# Side-chain replacements in a minibinder against a *Pseudomonas* protein

The target is an RNA polymerase alpha subunit C-terminal domain-containing protein from *Pseudomonas*.

Target sequence: MKPEFRIREVTRYVITKYDDRGTHPVAQVDNRESAEQIVSALAAQAAGNSSVLNTPIDDLKFSTRTRNNLVATCGFSTVGDLTTINQAALLGKHRVGVETLREVLQFLNDRGIAHNLGTL

Starting minibinder: DKNKESLFLDIFAKSPDYLEVTIYKDGKKKEEMSFQLNTFLIALKVYKKNYNITFRLTASSDVSEKEKKSIKELIEKALKEPIQ

Modelled complex:
């Protein structure tokens, strides 16, 4: 019995994110339907996050002290503003303490919103 | 649940934020994938709508046990979240 040799082509679908930071591969899958489903879920997540980022801080269920710290002292207006500051810069603001950091971290983490505040 | 089919995900953490995933259905390999970690957590929400998901997590020697535990906890949290 003689062996047979054949070439098999293999297809890969690379899911790539395009944003302000450039082009980033985020997944690779073998099936186009899988790729399309994941892209749709990624787009829905991004759209939901974009809408949340525009939400005024005053509409949120922060304590009165935290709201005053974020709006009056820090000058923030929206959820998106909370994602741009790091922990040291936030805690460096006048009279902003660990309680404000904790409330902001809880809000962002509960909703899966990317941020630069680290952990407590 | 009882009425949903099952998938088994064999997950290999190549680095703390990069996963190689093989999907098995009925004991047969169906698909090979790779993901940035956060993308994988979102993909799990897609798969859990129609499937009961179980998984195994192994890791490269470049991934610490603390990092592996953190990845496992994130996957378990994503699987426990209510379907929207």
């Amino acid at each position: 019995m003689k062996p047979e040799f054949r070439i098999r082509e293999v297809t890969r679908y690379v899911i790539t994110k395009y944003d302000d930071r450039g082009t980033h591969p985020v997944a690779q899958v073998d099936n186009r339907e899988s790729a399309e489903q994941i892209v749709s879920a990624l787009a829905a997540q991004a759209a939901g996050n974009s809408s949340v980022l525009n939400t005024p801080i005053d509409d949120l269920k922060f304590s009165t002290r935290t709201r005053n710290n974020l709006v009056a002292t820090c000058g923030f207006s929206t959820v998106g503003d909370l994602t741009t500051i790091n922990q040291a810069a936030l805690l460096g603001k006048h009279r902003v303490g660990v309680e404000t950091l904790r409330e902001v971290l809880q809000f962002l983490n509960d909703r899966g919103i990317a941020h630069n505040l680290g952990t407590l | 649940d009882k009425n949903k089919e099952s998938l088994f995900l064999d997950i290999f953490a190549k680095s703390p934020d990069y996963l190689e995933v093989t999907i098995y259905k009925d004991g047969k390999k169906k698909e090979e994938m790779s993901f940035q970690l956060n993308t994988f957590l979102i993909a799990l929400k897609v798969y859990k709508k129609n499937y009961n998901i179980t998984f195994r997590l192994t890791a490269s020697s470049d991934v610490s046990e603390k990092e592996k535990k953190s990845i496992k906890e994130l996957i378990e949290k994503a699987l426990k979240e209510p379907i929207q």

Every structure and binding outcome described here is a computed prediction, and none has been measured.

## 1. Positions 31 and 32

Changing binder glutamate 31 to tyrosine and glutamate 32 to arginine, both in the third strand, weakens predicted binding. In the starting design, which serves as parent until a variant improves on it, Glu31 hydrogen-bonds to target Ser34 and the backbone of target Asn31. Glu32 makes a backbone hydrogen bond to target Asp30, despite their like charges. Arginine might relieve that repulsion, but the variant cannot be placed reliably on the target, and the two effects cannot be separated.

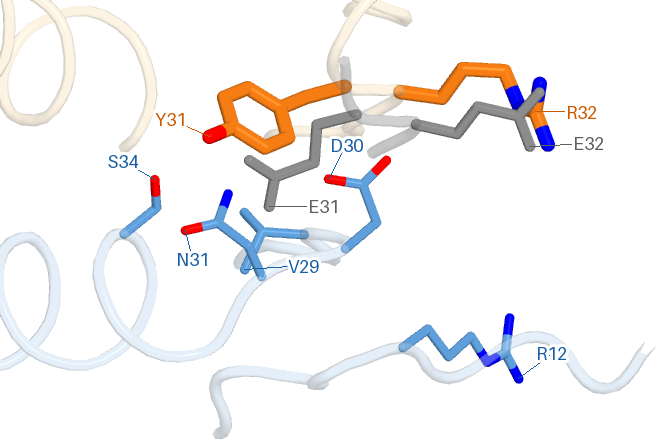
Glutamate 31 to tyrosine and glutamate 32 to arginine, with old side chains gray, new ones orange, and target residues, including Asp30, Asn31 and Ser34, blue. Dashes in these pictures mark polar contacts in a single prediction; the text follows the consensus of the predictions, so the two can differ.

## 2. Positions 36 and 47

Together, glutamine 36 to histidine and tyrosine 47 to phenylalanine are predicted to be damaging. The parent's Gln36, in the third strand, rests against target Val26 and pairs with it backbone to backbone, while Tyr47, in the first helix, only grazes target Ser34 and Ile38. Histidine could in principle keep the backbone bond, but no dependable complex emerges to show which replacement is responsible.

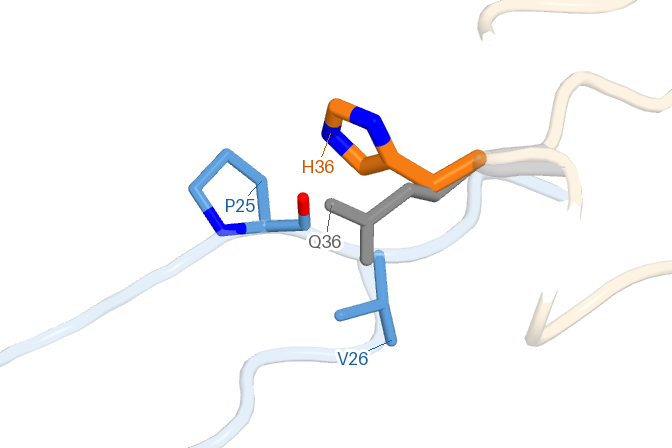
Glutamine 36 to histidine, overlaid on the parent's pose beside target Pro25 and Val26.

## 3. Position 35

With phenylalanine 35 changed to glutamate, predicted binding is far weaker. The parent's Phe35 projects from the third strand onto target Ala27 and Ile38. The variant's placement is uncertain, but exchanging an aromatic ring for a carboxylate probably both removes hydrophobic contact and brings a charge against a nonpolar surface.

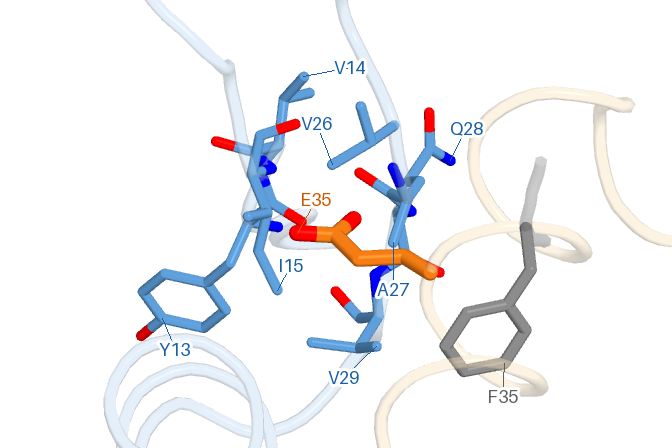
Phenylalanine 35 to glutamate, overlaid on the parent's pose near target Val26, Ala27, Gln28 and Val29.

## 4. Positions 35 and 43

Combining phenylalanine 35 to histidine with alanine 43 to leucine greatly reduces predicted binding. Both parent residues touch target Ile38, Phe35 from the strand and Ala43 from the first helix. Histidine offers a smaller, more polar ring, and leucine adds bulk nearby. Either could disturb this patch, and the model is too uncertain to distinguish them.

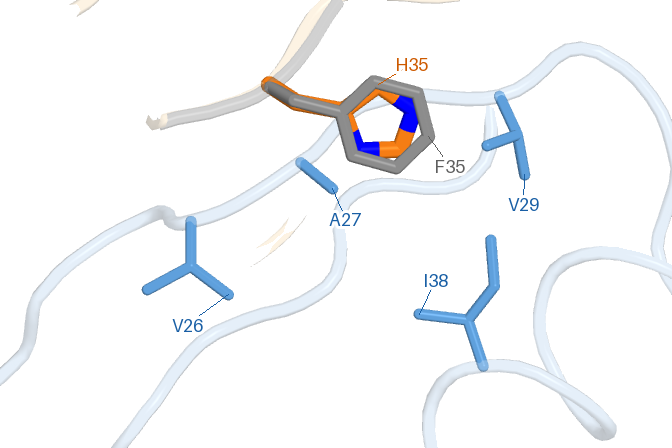
Phenylalanine 35 to histidine, overlaid on the parent's pose near target Ala27 and Ile38.

## 5. Position 77

The replacement of lysine 77 to phenylalanine, in the binder's second helix, is predicted to be tolerated, with essentially no change in binding. The lysine has no persistent partner on the target, and the new ring only brushes target Asp110, apparently too lightly to matter. The starting design remains the parent.

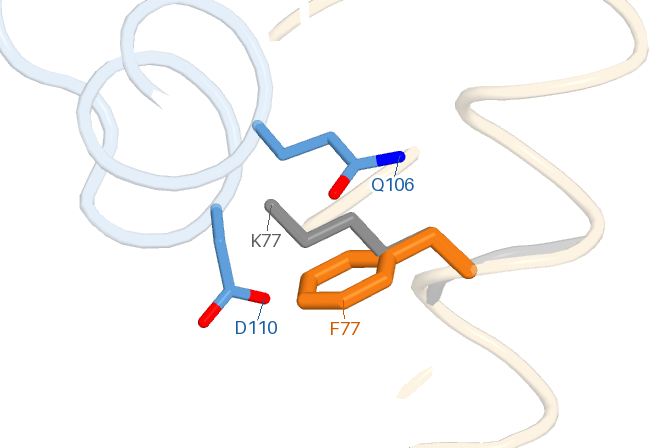
Lysine 77 to phenylalanine near target Gln106 and Asp110, with the parent overlaid on the new pose.

## 6. Positions 31 and 35

A variant carrying glutamate 31 to tyrosine and phenylalanine 35 to valine is predicted to bind worse. It gives up the carboxylate that bonds to target Asn31 and Ser34, along with the ring that covers target Ala27 and Ile38. Valine is hydrophobic but may be too short for that patch, although without a reliable complex neither replacement can be singled out.

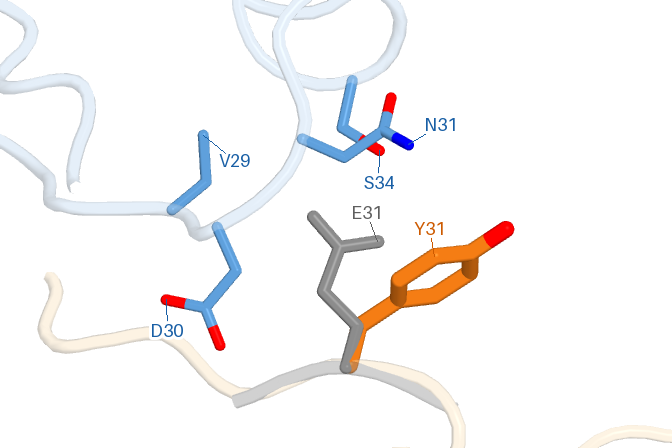
Glutamate 31 to tyrosine, overlaid on the parent's pose near target Asn31 and Ser34.

## 7. Positions 34 and 39

Serine 34 to isoleucine, paired with threonine 39 to leucine, is predicted to be severely damaging. Binder Ser34 shares a backbone hydrogen bond with target Gln28, and Thr39, in the first helix, sits against target Val26 and Leu42. Leucine suits those neighbours chemically but may be too large, while isoleucine puts a nonpolar branch on the pairing strand. The variant finds no well-defined position, so both explanations are tentative.

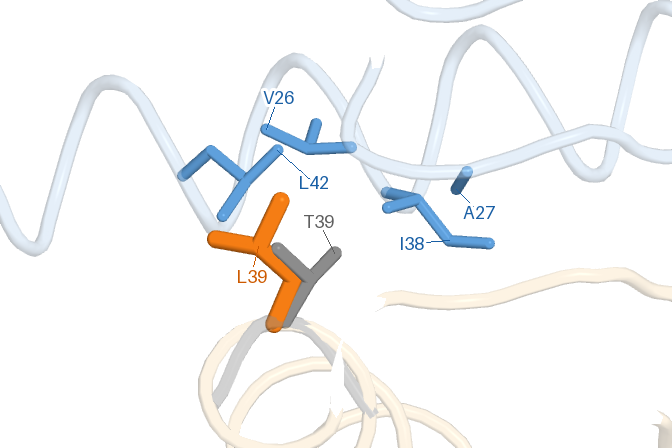
Threonine 39 to leucine, overlaid on the parent's pose near target Val26, Ile38 and Leu42.

## 8. Positions 31 and 45

When glutamate 31 is changed to arginine and lysine 45 to glutamine, predicted binding is reduced. The parent's Lys45, in the first helix, makes only glancing contact with target Gln45, whereas Glu31 hydrogen-bonds to target Asn31 and Ser34. Arginine's side chain cannot accept such bonds, making it a plausible cause, but it is not tested alone and the modelled complex is unreliable.

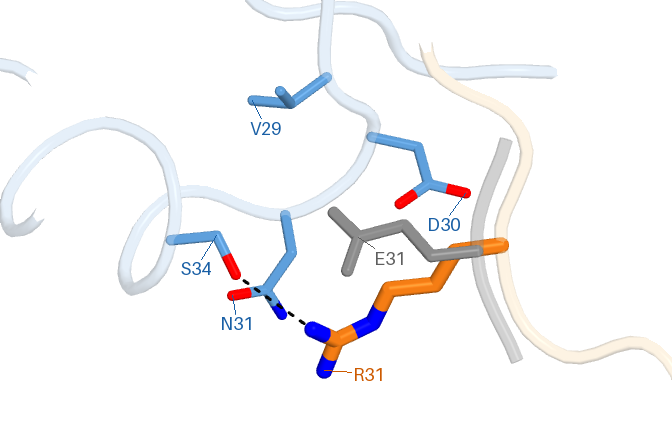
Glutamate 31 to arginine beside target Asp30, Asn31 and Ser34.

## 9. Position 42

Shortening isoleucine 42 to alanine makes predicted binding weaker. From the binder's first helix, Ile42 fits against Ala41, Leu42 and Gln45 of a target helix, all of which alanine scarcely reaches. Binder Val46 gains contact with target Ala41, but this does not seem to make up for the lost hydrophobic bulk.

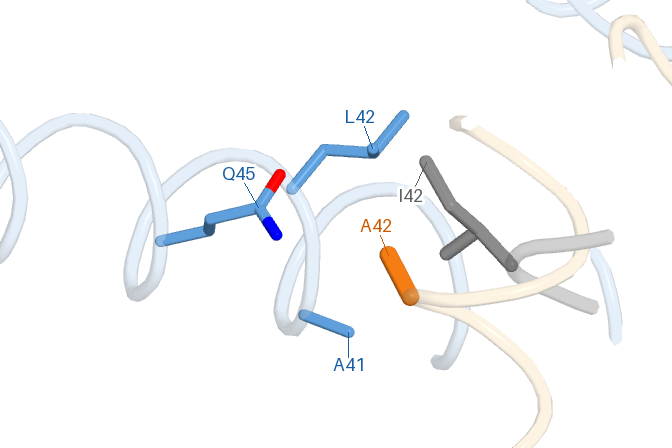
Isoleucine 42 to alanine opposite target Ala41, Leu42 and Gln45.

## 10. Position 31

On its own, glutamate 31 to lysine is predicted to be damaging. A positive charge might seem suitable near target Asp30, yet the variant has no trustworthy placement. The likely loss is the parent's hydrogen bonding to target Ser34 and the Asn31 backbone, since lysine's side chain is a donor and glutamate's an acceptor.

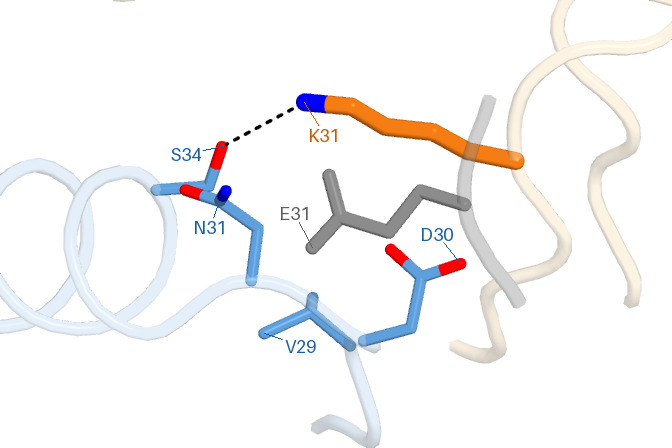
Glutamate 31 to lysine near target Asp30, Asn31 and Ser34.

## 11. Position 31

Glutamate 31 to glutamine also reduces predicted binding. Glutamine keeps the length and some ability to accept hydrogen bonds, but the complex again becomes uncertain. Taken with the tyrosine, arginine and lysine variants, this suggests that the site beside target Asn31 and Ser34 prefers the carboxylate itself.

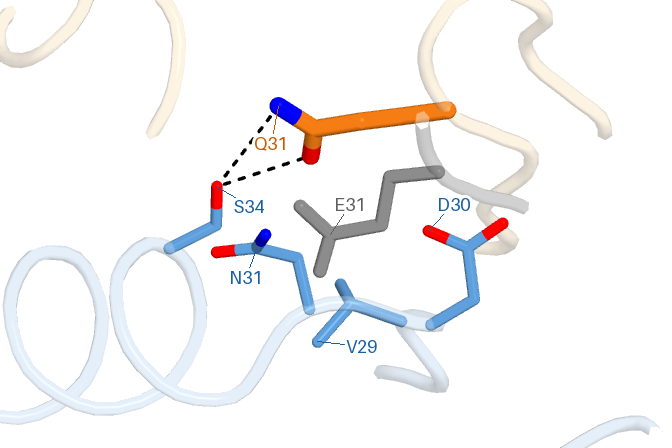
Glutamate 31 to glutamine beside target Val29, Asp30, Asn31 and Ser34.

## 12. Positions 43 and 77

With alanine 43 changed to glutamine and lysine 77 to phenylalanine, predicted binding is stronger. Gln43 keeps alanine's contact with target Ile38 and adds a hydrogen bond to target Gln37, while Phe77 settles against target Gln106, where lysine had no stable contact. Elsewhere, binder Asn38 meets target Asn109, and binder Lys45 lies against target Asp110 and bonds to its backbone. Binder Glu31 and Glu32 lose their respective hydrogen bonds to target Asn31 and Asp30.

Because Phe77 alone changes little in trial 5, the gain probably comes from Gln43 or from the two acting together. Both are carried forward in the new parent.

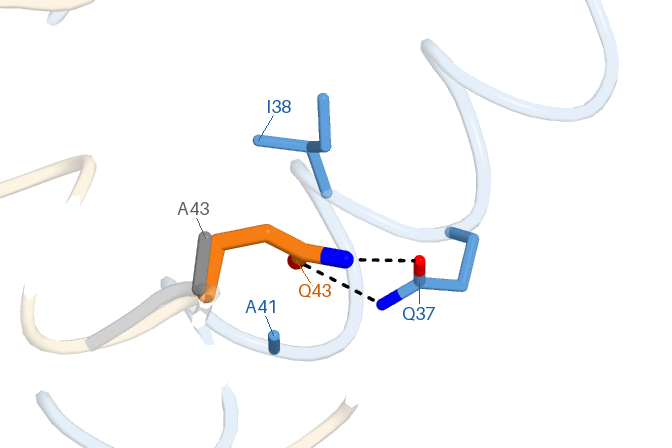
Alanine 43 to glutamine near target Gln37, Ile38 and Ala41, with the previous binder overlaid on the new pose.

## 13. Position 46

Valine 46 to arginine, in the binder's first helix, is predicted to be highly damaging. Valine lightly touches target Gln37 and Ala41. Arginine makes fuller contact with Ala41, but binder Gln43 loses its bond to target Gln37, and binder Asn38 and Leu41 lose contact with target Asn109. The long, charged side chain, one turn from Gln43, may disturb how the helix is seated.

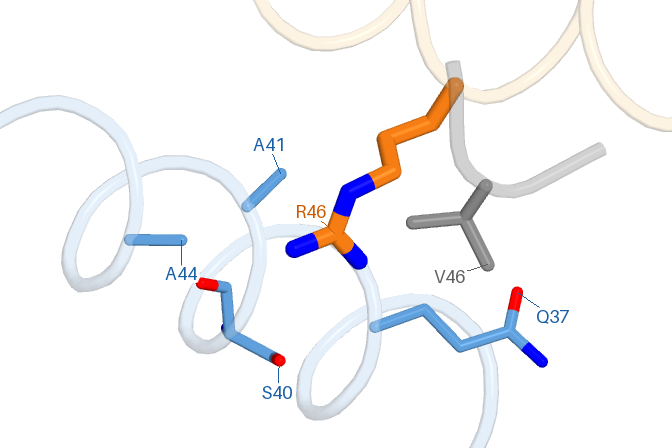
Valine 46 to arginine opposite target Gln37, Ser40, Ala41 and Ala44.

## 14. Position 35

After the replacement of phenylalanine 35 to methionine, the design is predicted to bind worse. Methionine retains contact with target Ala27 but not Ile38. Binder Asn38 and Thr39 also lose their respective contacts with target Asn109 and Val26, and binder Lys45 loses a salt bridge to target Asp110. Hydrophobicity alone therefore seems insufficient, and the broad, rigid ring may be needed to span the target's strand and helix.

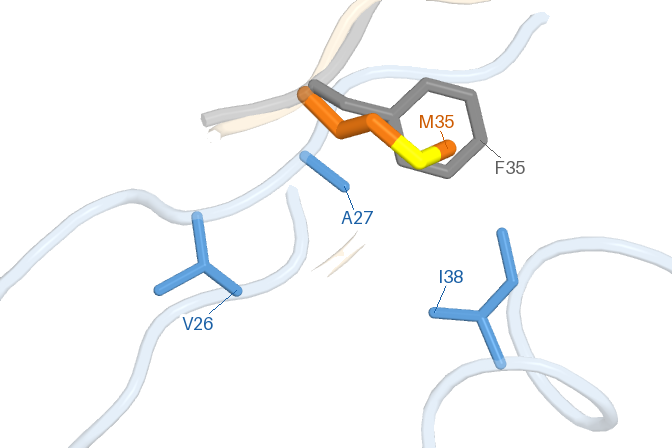
Phenylalanine 35 to methionine beside target Val26, Ala27 and Ile38.

## 15. Position 34

Changing binder serine 34 to asparagine leaves predicted binding weaker. Both residues make the same backbone-to-backbone hydrogen bond with target Gln28, so the contacts do not explain the difference. The parent keeps its serine.

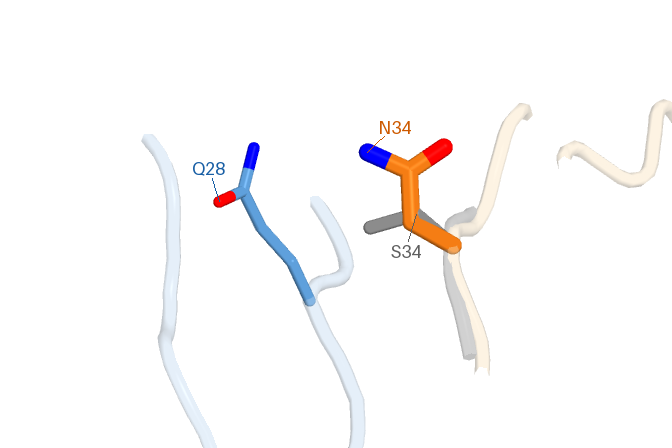
Serine 34 to asparagine next to target Gln28.

## 16. Position 74

Leucine 74 to phenylalanine, in the binder's second helix, is predicted to be advantageous. Leucine rests on target Gln106, whereas the ring reaches both Gln106 and Leu105, probably burying more nonpolar surface on that target helix. Binder Pro16 gains contact with target Thr119, while binder Lys66 parts from target Leu120. This variant becomes the parent.

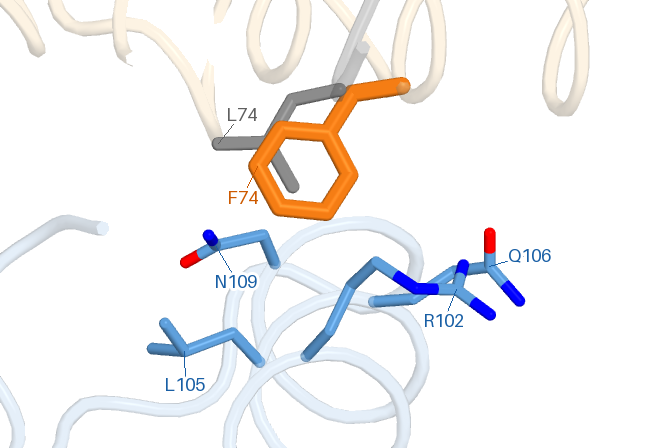
Leucine 74 to phenylalanine among target Arg102, Leu105, Gln106 and Asn109.

## 17. Positions 43 and 67

Glutamine 43 to asparagine, together with glutamate 67 to aspartate, sharply reduces predicted binding. One methylene shorter, Asn43 loses the hydrogen bond to target Gln37 and hardly reaches target Ile38. Position 67, in the second helix, only skims target Thr119 and Leu120 with either side chain. Binder Lys45 gains a hydrogen bond to target Gln45 and binder Glu73 a salt bridge to target Arg102, but binder Pro16 leaves Thr119. The contacts point to lost reach at position 43, although the trial does not isolate it.

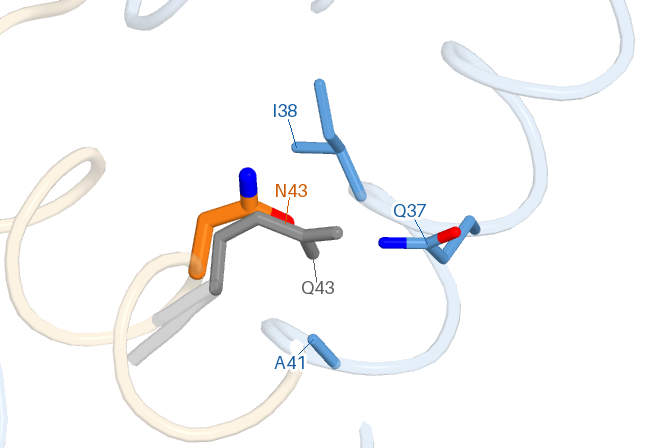
Glutamine 43 to asparagine facing target Gln37, Ile38 and Ala41.

## 18. Positions 36 and 74

With glutamine 36 changed to leucine and phenylalanine 74 to leucine, the design is predicted to bind far worse. Leu36 preserves both the backbone bond and the packing with target Val26, but Leu74 keeps no lasting hold on target Leu105 or Gln106. The binder shifts, separating its Pro16 from target Thr119 and its Asn38 from target Gly112, and breaking the salt bridge from its Lys45 to target Asp110. Undoing the gain of trial 16 probably accounts for part of the loss, and Leu36 may add to it.

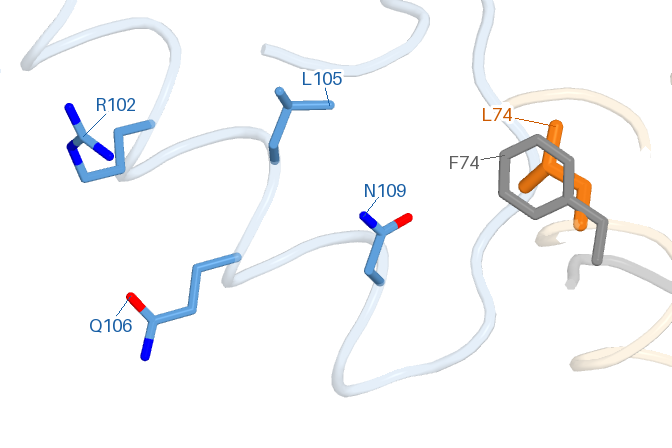
Phenylalanine 74 to leucine near target Arg102, Leu105, Gln106 and Asn109.

## What the predictions favor

The best design is that of trial 16, which carries alanine 43 to glutamine, leucine 74 to phenylalanine and lysine 77 to phenylalanine. Its interface is modelled with confidence, and its predicted binding is far stronger than that of the starting design.

Final sequence: DKNKESLFLDIFAKSPDYLEVTIYKDGKKKEEMSFQLNTFLIQLKVYKKNYNITFRLTASSDVSEKEKKSIKEFIEFALKEPIQ

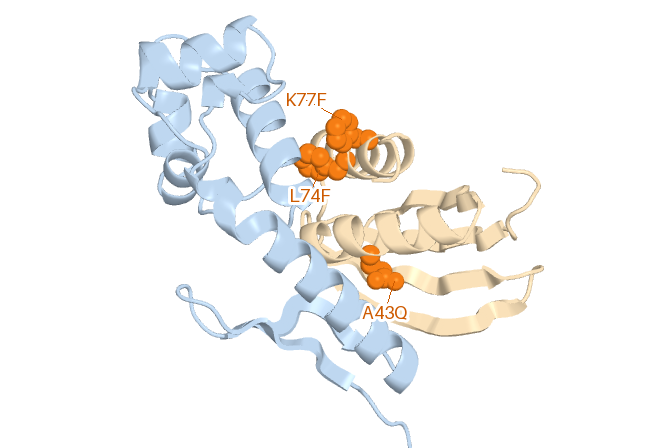
The final complex, with the target pale blue, the binder pale orange and the side chains that differ from the start as orange spheres.

The predictions favor a binder whose third strand pairs with target Val26 and Gln28 through the backbones of Gln36 and Ser34. On this strand they prefer serine to asparagine at 34, a carboxylate at 31 facing target Ser34, and phenylalanine at 35 to span target Ala27 and Ile38.

In the first helix, they favor a bulky hydrophobic residue at 42 and a side chain at 43 that, like glutamine, can lie on target Ile38 while bonding to Gln37. Binder Thr39 adds contact with target Val26 and Leu42, and binder Lys45 pairs with target Asp110. In the second helix, an aromatic ring at 74 suits target Leu105 and Gln106. Phe77 extends that contact, but features in a predicted gain only alongside Gln43.

The changes to avoid, on these predictions, are neutralizing or reversing the charge at 31, giving up the phenyl ring at 35 or 74, trimming 42 to alanine, placing arginine at 46 and, less certainly, shortening Gln43.